User: What surface of the target does this antibody cover? The target is a Lactococcus plasmid stabilization protein, possibly just one domain of it.

Target sequence: MRGTDLEYRIEYDPSVLDKISDIRDYISNVLLNPTTADKRVKNIFDDIEKIKYMPEGYPSADEKIGKRLSQKFDTRFTLIVSKKYMVFFFIDNQRIVVSHLLPTSTNYFDLFI

Starting heavy-chain and light-chain variable domains: VH: QVQLVESGGGLVKPGGSLRLSCAASGFDIDLRDMTWIRQAPGQGLEWVSYISFQTGEKYYADSVKGRFTISRDNAKNSLFLQMNSLRVEDTAVYYCARDGRLSSWGVWGQGTTVTVSS VL: DIQMTQSPSSLSASVGDRVTITCRASQSINNYLNWYQQKPGKAPKLLIYATDSLESGVPSRFSGSGSGTDFTLTISSLQPEDFATYYCQQYHKYPSYTFGQGTRLEIK

Predicted starting complex, target first:
Amino acid sequence: MRGTDLEYRIEYDPSVLDKISDIRDYISNVLLNPTTADKRVKNIFDDIEKIKYMPEGYPSADEKIGKRLSQKFDTRFTLIVSKKYMVFFFIDNQRIVVSHLLPTSTNYFDLFI
Amino acid sequence: QVQLVESGGGLVKPGGSLRLSCAASGFDIDLRDMTWIRQAPGQGLEWVSYISFQTGEKYYADSVKGRFTISRDNAKNSLFLQMNSLRVEDTAVYYCARDGRLSSWGVWGQGTTVTVSS
Amino acid sequence: DIQMTQSPSSLSASVGDRVTITCRASQSINNYLNWYQQKPGKAPKLLIYATDSLESGVPSRFSGSGSGTDFTLTISSLQPEDFATYYCQQYHKYPSYTFGQGTRLEIK
Repeated sequence: MRGTDLEYRIEYDPSVLDKISDIRDYISNVLLNPTTADKRVKNIFDDIEKIKYMPEGYPSADEKIGKRLSQKFDTRFTLIVSKKYMVFFFIDNQRIVVSHLLPTSTNYFDLFI
Repeated sequence: QVQLVESGGGLVKPGGSLRLSCAASGFDIDLRDMTWIRQAPGQGLEWVSYISFQTGEKYYADSVKGRFTISRDNAKNSLFLQMNSLRVEDTAVYYCARDGRLSSWGVWGQGTTVTVSS
Repeated sequence: DIQMTQSPSSLSASVGDRVTITCRASQSINNYLNWYQQKPGKAPKLLIYATDSLESGVPSRFSGSGSGTDFTLTISSLQPEDFATYYCQQYHKYPSYTFGQGTRLEIK
């Protein structure tokens, strides 16, 4: 039995789902564009879902940042929604755990020095 | 504060129907997987039903398939359980719960009691 | 459905004791196992998810271990507030979620 024959599942840290809700609320209620808000949320989830197809092929966030983000797991990352957001995740057996979602425009890597 | 509050429980005869409600506050219900879990008097916990926020797919335990329907109303920020053809063994406290980390349930309501008896 | 069997069904222990509760699945569930604590008249509280990850605010005296079919919840030094009923729960493939029958931990 090969691990690649098993279906991966995406699981979200609650902070990620809170962040997505904040993104929707801002676009819908502050920018007054609820249709765009709904599309943005859908695009975020659709792009995250694509991680399932080759999750071990994504680059190391730990190497990019220069330190480990998790004691137990190797953290990986990708850019989503036309590079608007950076998504951090790790792989635990058949689970892909999305641990962070951050705007790409933010200089968040300095917070790990 | 993040909170779930169930309502709609009560006494009903076998074959009857009830509709349970679960009002969510402090978060958007349409961005969370939601579930119903029940506990019969003096017994353990039994998963009842689950709704996926991403797909809208609905799932049921074998003991309730065809009789119970989970649904949500995003405008009311509420989850529902329509229970039809009720049986005595459906007697329980019913909890709604928000899916948390890794398909766990970290936020639970206080429960609403359903009693099915003649 | 995946059957979850807890051992023991009940347990008496003293404050300060090390307590071990086990959970066995009828088939492999990888590490897809959660632990809950429930006190009388209250909703269950999540302690541990994914076999060994502590939920926020849960004391470090709680730990989980295991894989496949055999899983263990350990309380390293029992405290008065730890007397409760404990449940394991599998989520191997959603939505087939099942709970163990529970383990009641009582004061000796």

Expert: It covers a helical face bearing L17, D18, S21, R24, D25 and F45, and extends over neighboring strands and loops that include R9, D13, K72, D92, R95 and V97. Numbering is sequential along each chain. All structures and binding outcomes here are computed, and none has experimental support. Each round is compared with the current lead, initially the starting design.

User: Explain what heavy-chain F53Y with light-chain S53G does to binding.

Expert: The pair is predicted to impair it severely. Heavy-chain F53 rests against target L17 and F45, while light-chain S53 has no lasting contact. The variant cannot be placed reliably, so its contacts are unknown. A hydroxyl may be unwelcome in that hydrophobic patch, but glycine could also loosen the light-chain loop. Neither edit is kept.

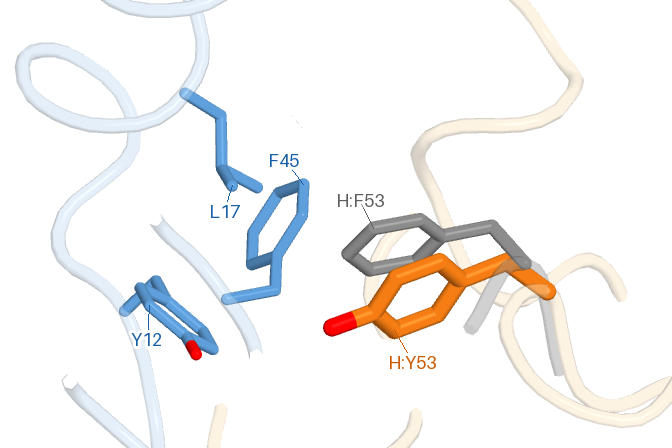
Heavy-chain F53Y, laid onto the earlier design's pose, near target Y12, L17 and F45, with the old side chain gray, the new one orange and target residues blue. The close-ups each come from a single predicted structure, whose polar contacts are dashed; a bond that most other predictions lack is treated as absent in the text.

User: Do heavy-chain D28Y and R101K together improve or worsen binding?

Expert: They improve it, by prediction. Heavy-chain D28 hydrogen-bonds to target S21 and forms a salt bridge with R24, but sits near the like-charged D25. Tyrosine trades those interactions for a hydrogen bond and packing with D25, plausibly relieving repulsion. Heavy-chain K101 stays against target P14 but lacks the arginine's salt bridge to D13. This round cannot divide the credit, and both edits enter the current lead.

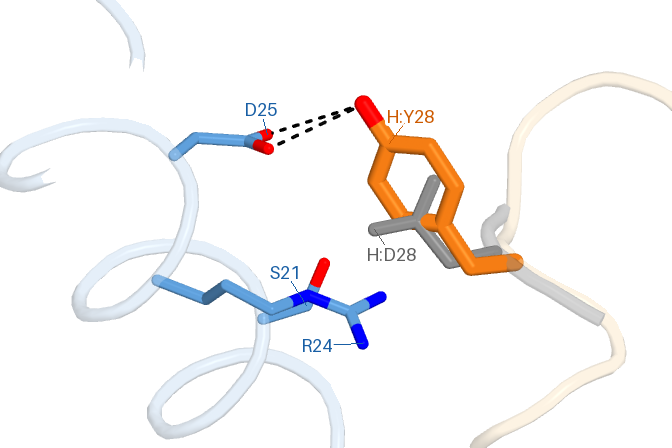
Heavy-chain D28Y beside target S21, R24 and D25.

User: Is heavy-chain R32W a gain or a loss?

Expert: Seemingly a large loss in modelled binding. The arginine lies against target L17 and pairs its charge with D18. Tryptophan gives no dependable pose. It is bulky and cannot form that salt bridge, so this site probably favors a flexible, positive side chain. R32 stays.

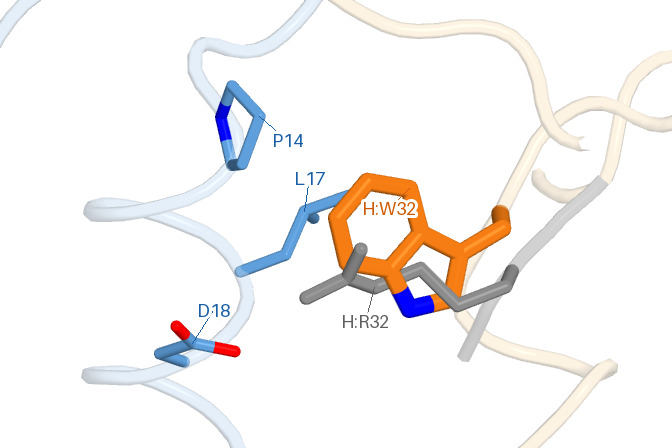
Heavy-chain R32W near target P14, L17 and D18.

User: Should I expect heavy-chain L31N with light-chain Y94F to leave binding intact, or change it?

Expert: Expect a change, much for the worse. Heavy-chain L31 nestles against target S21, R24 and F45, and light-chain Y94 leans on target R9. The variant's placement is too uncertain to read contacts from. Asparagine may be too polar beside F45, but the lost tyrosine hydroxyl could matter too. Both edits are dropped.

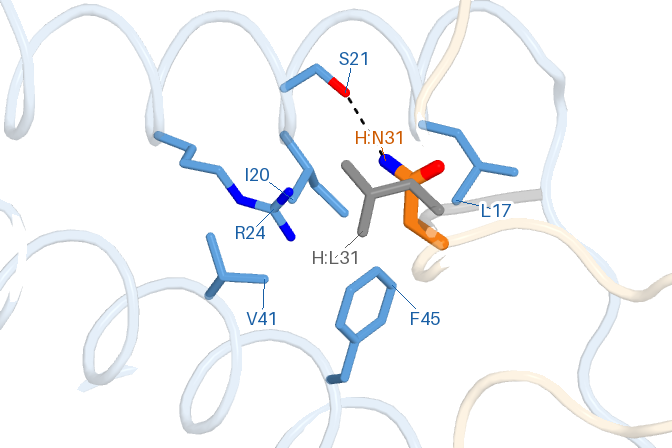
Heavy-chain L31N among target L17, I20, S21, R24, V41 and F45.

User: What is the expected affinity change for heavy-chain L102M?

Expert: A predicted increase. Leucine touches target V97, whereas methionine reaches both V97 and F90. Its longer, unbranched side chain seems to fit this hydrophobic patch on the strands better. The edit stands alone, so it earns the credit and joins the current lead.

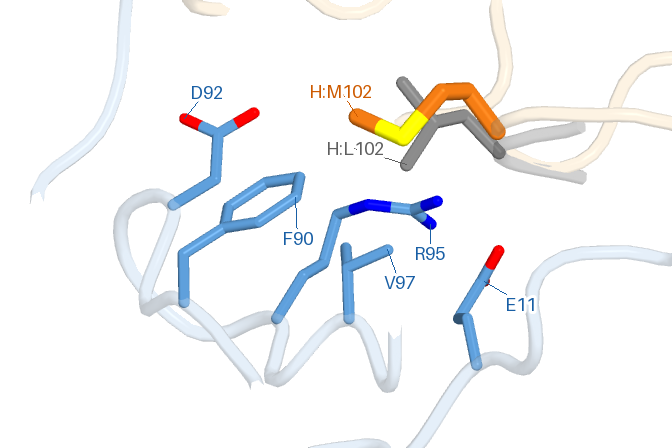
Heavy-chain L102M near target E11, F90, D92, R95 and V97.

User: Is heavy-chain Y50S with S103D a neutral change?

Expert: Yes, about neutral in the prediction. Heavy-chain Y50 only grazes target R9, and serine has no stable contact there. Heavy-chain S103 hydrogen-bonds to target E11 and R95. Aspartate instead makes salt bridges with R9 and R95 but lies near the negative E11, so attraction and repulsion may cancel. Heavy-chain K101 also gains a salt bridge to target D13, and light-chain Y32 a hydrogen bond to target N93. The current lead is unchanged.

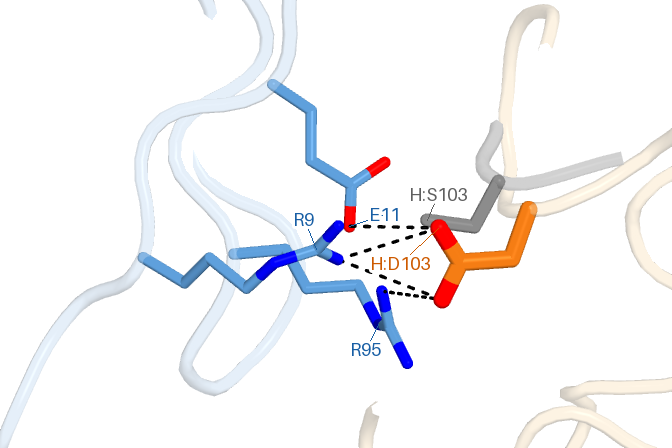
Heavy-chain S103D near target R9, E11 and R95.

User: What does heavy-chain Y28D with light-chain S53N do to binding?

Expert: It impairs predicted binding. Aspartate recovers its bonds to target S21 and R24, but gives up the tyrosine's contacts with D25 and brings like charges together again. Light-chain position 53 just brushes target K72 either way, and heavy-chain K101 gains the salt bridge to target D13. The reversal at 28 is the likelier cause, though it is not isolated. Neither edit is kept.

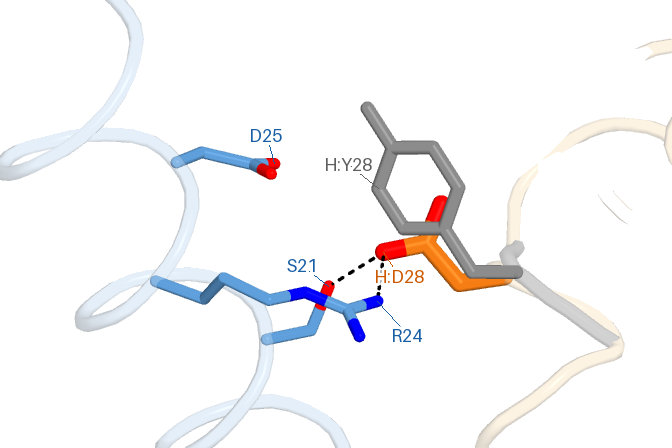
Heavy-chain Y28D beside target S21, R24 and D25.

User: Can you tell me whether heavy-chain D99Q with light-chain N30R improves or worsens binding to the target?

Expert: The pair is predicted to improve it. Heavy-chain D99 skims target L17, and glutamine makes no persistent contact. Light-chain N30 hardly reaches target N93, whereas the longer arginine lies against it and hydrogen-bonds to it. Light-chain Y32 adds packing and a hydrogen bond with target D92, and heavy-chain K101 bridges to target D13. Arginine's reach may help, as may removing a negative charge near an acidic surface. Both edits enter the current lead, their shares unresolved.

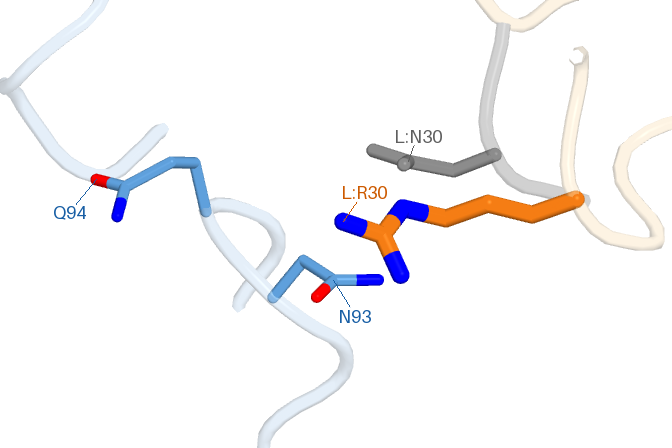
Light-chain N30R near target N93 and Q94.

User: In your view, is heavy-chain L31Y with light-chain Y94P a gain or a loss?

Expert: A large predicted loss. Heavy-chain Y31 retains leucine's contacts and adds target V41, while light-chain P94 still meets target R9. Heavy-chain Q54 gains a hydrogen bond to target E49, and heavy-chain M102 touches target D92. However, light-chain R30 loses its hydrogen bond to target N93, and light-chain Y32 its packing and hydrogen bond with D92. The larger ring or the proline may shift the fit at the light chain's expense. Both are discarded.

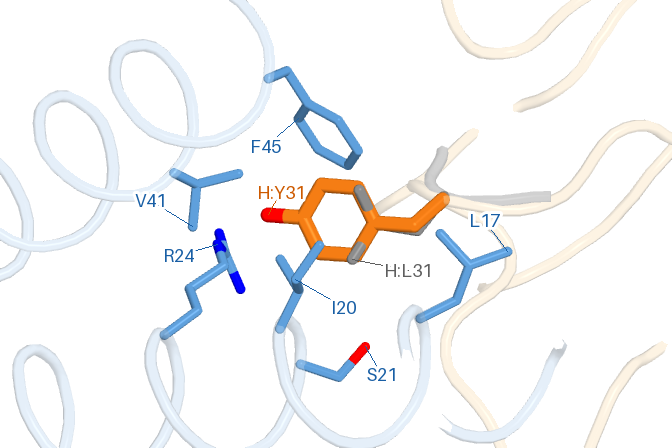
Heavy-chain L31Y among target L17, I20, S21, R24, V41 and F45.

User: Should heavy-chain K101R preserve binding or change it?

Expert: It should leave predicted binding about intact. Both residues form a salt bridge with target D13, although arginine lacks lysine's contact with P14. Either positive side chain seems adequate, which suggests D28Y drove the earlier joint gain. K101 stays.

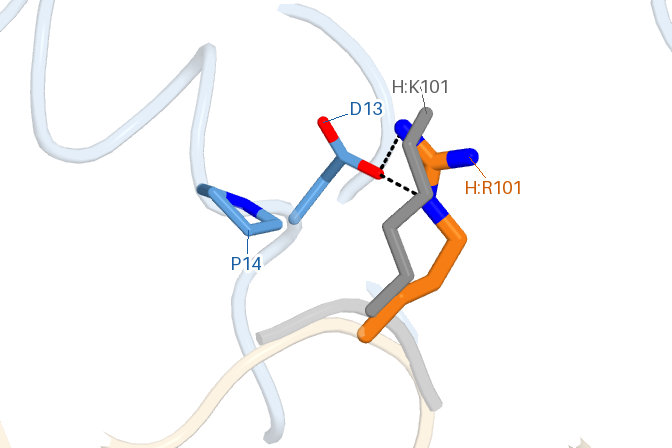
Heavy-chain K101R near target D13 and P14.

User: What affinity change is expected from heavy-chain Y28E with G100L?

Expert: A large predicted decrease. Glutamate bonds to target S21 and R24, abandoning the tyrosine's contacts with D25. Leucine presses against target P14, which glycine only grazes. Heavy-chain K101 loses its salt bridge to target D13, and light-chain A50 its backbone hydrogen bond to target K72. Replacing glycine may distort the loop, and the acid may suit position 28 poorly. Neither edit is kept.

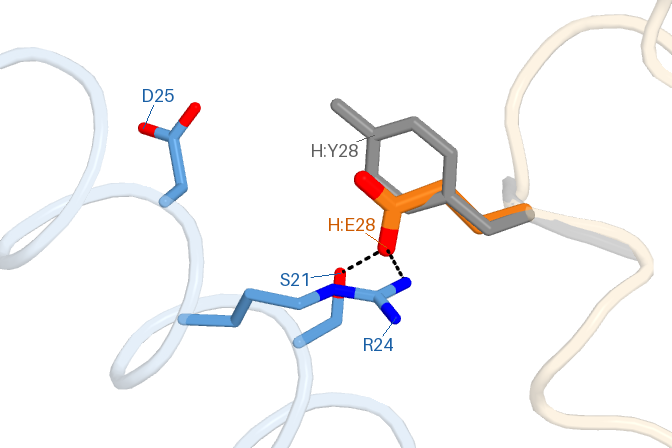
Heavy-chain Y28E beside target S21, R24 and D25.

User: Is heavy-chain D30G with light-chain Y94F neutral for binding?

Expert: No, it is predicted to be strongly detrimental. Glycine removes the salt bridge from heavy-chain D30 to target R24, and heavy-chain Y28 moves from target D25 onto R24. Heavy-chain L31 gains contact with target I20 and heavy-chain Q54 bonds to target E49, while light-chain A50 loses its bond to target K72. Light-chain F94 still lies against target R9. The missing salt bridge is a plausible cause, but both variants containing Y94F fare badly, so it remains suspect too. Both edits are dropped.

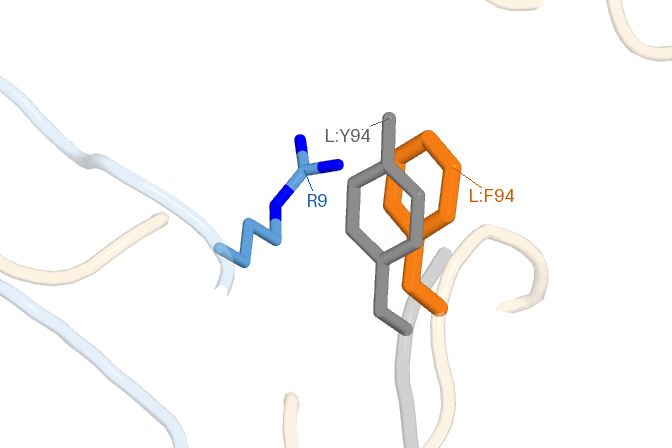
Light-chain Y94F beside target R9.

User: Explain the effect of heavy-chain Q54E with M102L.

Expert: They impair modelled binding. Glutamine hydrogen-bonds to the backbone of target I10, whereas glutamate bonds to Y12 and sits near the like-charged E49. Leucine keeps target V97 but loses F90, undoing an earlier gain. Light-chain R30 and Y32 also lose hydrogen bonds to target N93. Either edit could contribute, and the current lead stands.

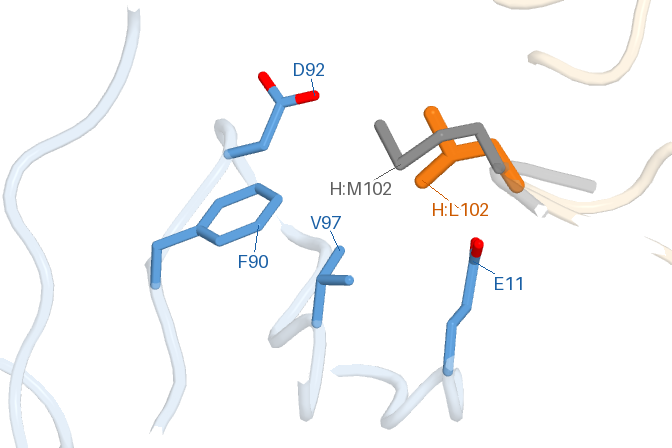
Heavy-chain M102L near target E11, F90, D92 and V97.

User: Does light-chain S53N alone improve or worsen binding?

Expert: Neither; the prediction looks neutral. Serine and asparagine both make only glancing contact with target K72, and light-chain A50 loses its backbone bond to K72 at little apparent cost. This points further to Y28D as the cause of their joint loss earlier. S53 stays.

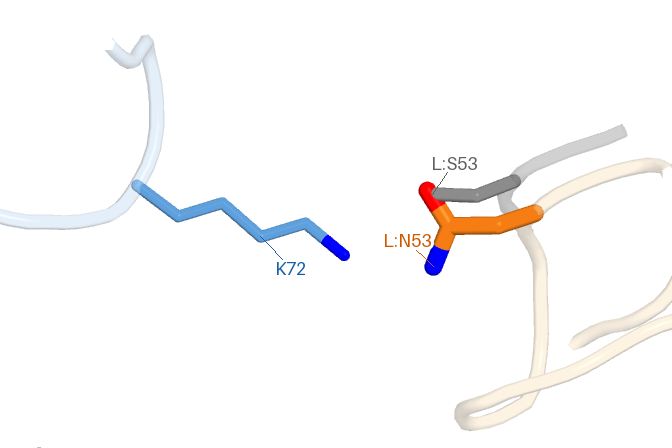
Light-chain S53N beside target K72.

User: Would you call heavy-chain Y28S with Q54F a gain or a loss?

Expert: A predicted loss. Serine hydrogen-bonds to target R24 in place of the tyrosine's contacts with D25. Phenylalanine settles against target F45 and E49 but cannot make glutamine's bond to the I10 backbone. Light-chain A50 again loses its bond to target K72. The new packing apparently fails to repay these losses, and neither edit is kept.

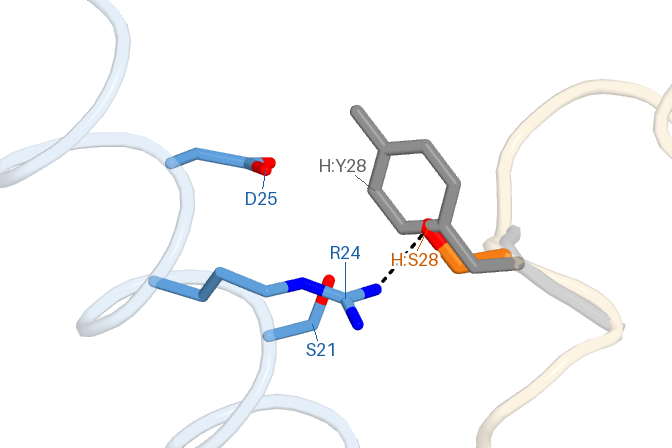
Heavy-chain Y28S beside target S21, R24 and D25.

User: Should I expect heavy-chain Y28P with light-chain S53D to alter binding?

Expert: Expect it to stay about the same. Proline leaves target D25 and rests against S21, while aspartate turns a faint contact with target K72 into a salt bridge. Light-chain Y32 and A50 lose hydrogen bonds to target N93 and K72, respectively. The salt bridge may offset these losses, or proline may simply be tolerated at 28. The current lead is retained.

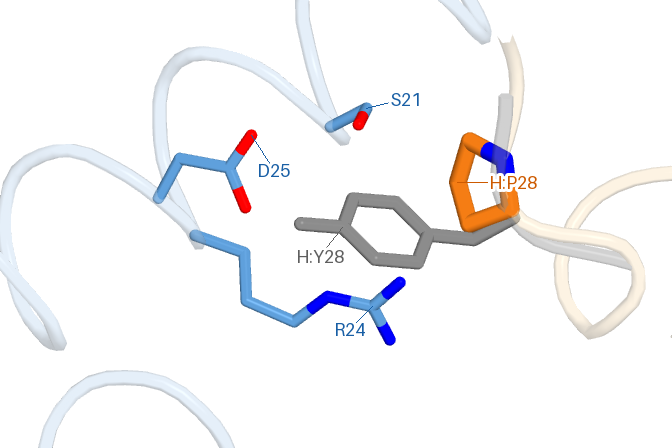
Heavy-chain Y28P beside target S21, R24 and D25.

User: Which design comes out best, and what does this target want?

Expert: The best carries heavy-chain D28Y, D99Q, R101K and L102M with light-chain N30R. It is predicted to bind far better than the start, with a confidently modelled interface.

Final sequences: VH: QVQLVESGGGLVKPGGSLRLSCAASGFYIDLRDMTWIRQAPGQGLEWVSYISFQTGEKYYADSVKGRFTISRDNAKNSLFLQMNSLRVEDTAVYYCARQGKMSSWGVWGQGTTVTVSS VL: DIQMTQSPSSLSASVGDRVTITCRASQSIRNYLNWYQQKPGKAPKLLIYATDSLESGVPSRFSGSGSGTDFTLTISSLQPEDFATYYCQQYHKYPSYTFGQGTRLEIK

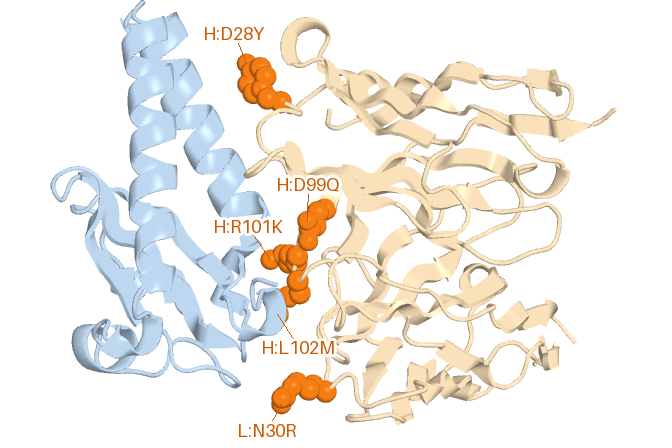
The final complex, with the target pale blue, the binder pale orange and side chains that differ from the start as orange spheres.

On the helical face, the predictions favor heavy-chain Y28 against target D25, heavy-chain D30 paired with target R24, and heavy-chain R32 paired with target D18. Hydrophobic heavy-chain L31 and F53 cover the patch around target F45, and heavy-chain Q54 bonds to the target I10 backbone. Apart from R32, these preferences rest on paired edits and are less certain.

Toward the strands, they favor lysine or arginine at heavy-chain 101 for target D13, methionine at 102 for target F90 and V97, and a polar residue at 103 near target R95. Light-chain R30, which arrives together with heavy-chain Q99, joins light-chain Y32 in holding the target's D92 to R95 stretch. Light-chain Y94 lies against target R9, and light-chain D52 pairs with target K72.

The predictions argue against tryptophan at heavy-chain 32 and, more tentatively, against acids at heavy-chain 28 or 54, replacing heavy-chain G100, and altering light-chain Y94. They also caution against added bulk or salt bridges that come at the cost of contacts elsewhere or place an acid beside one of the target's own.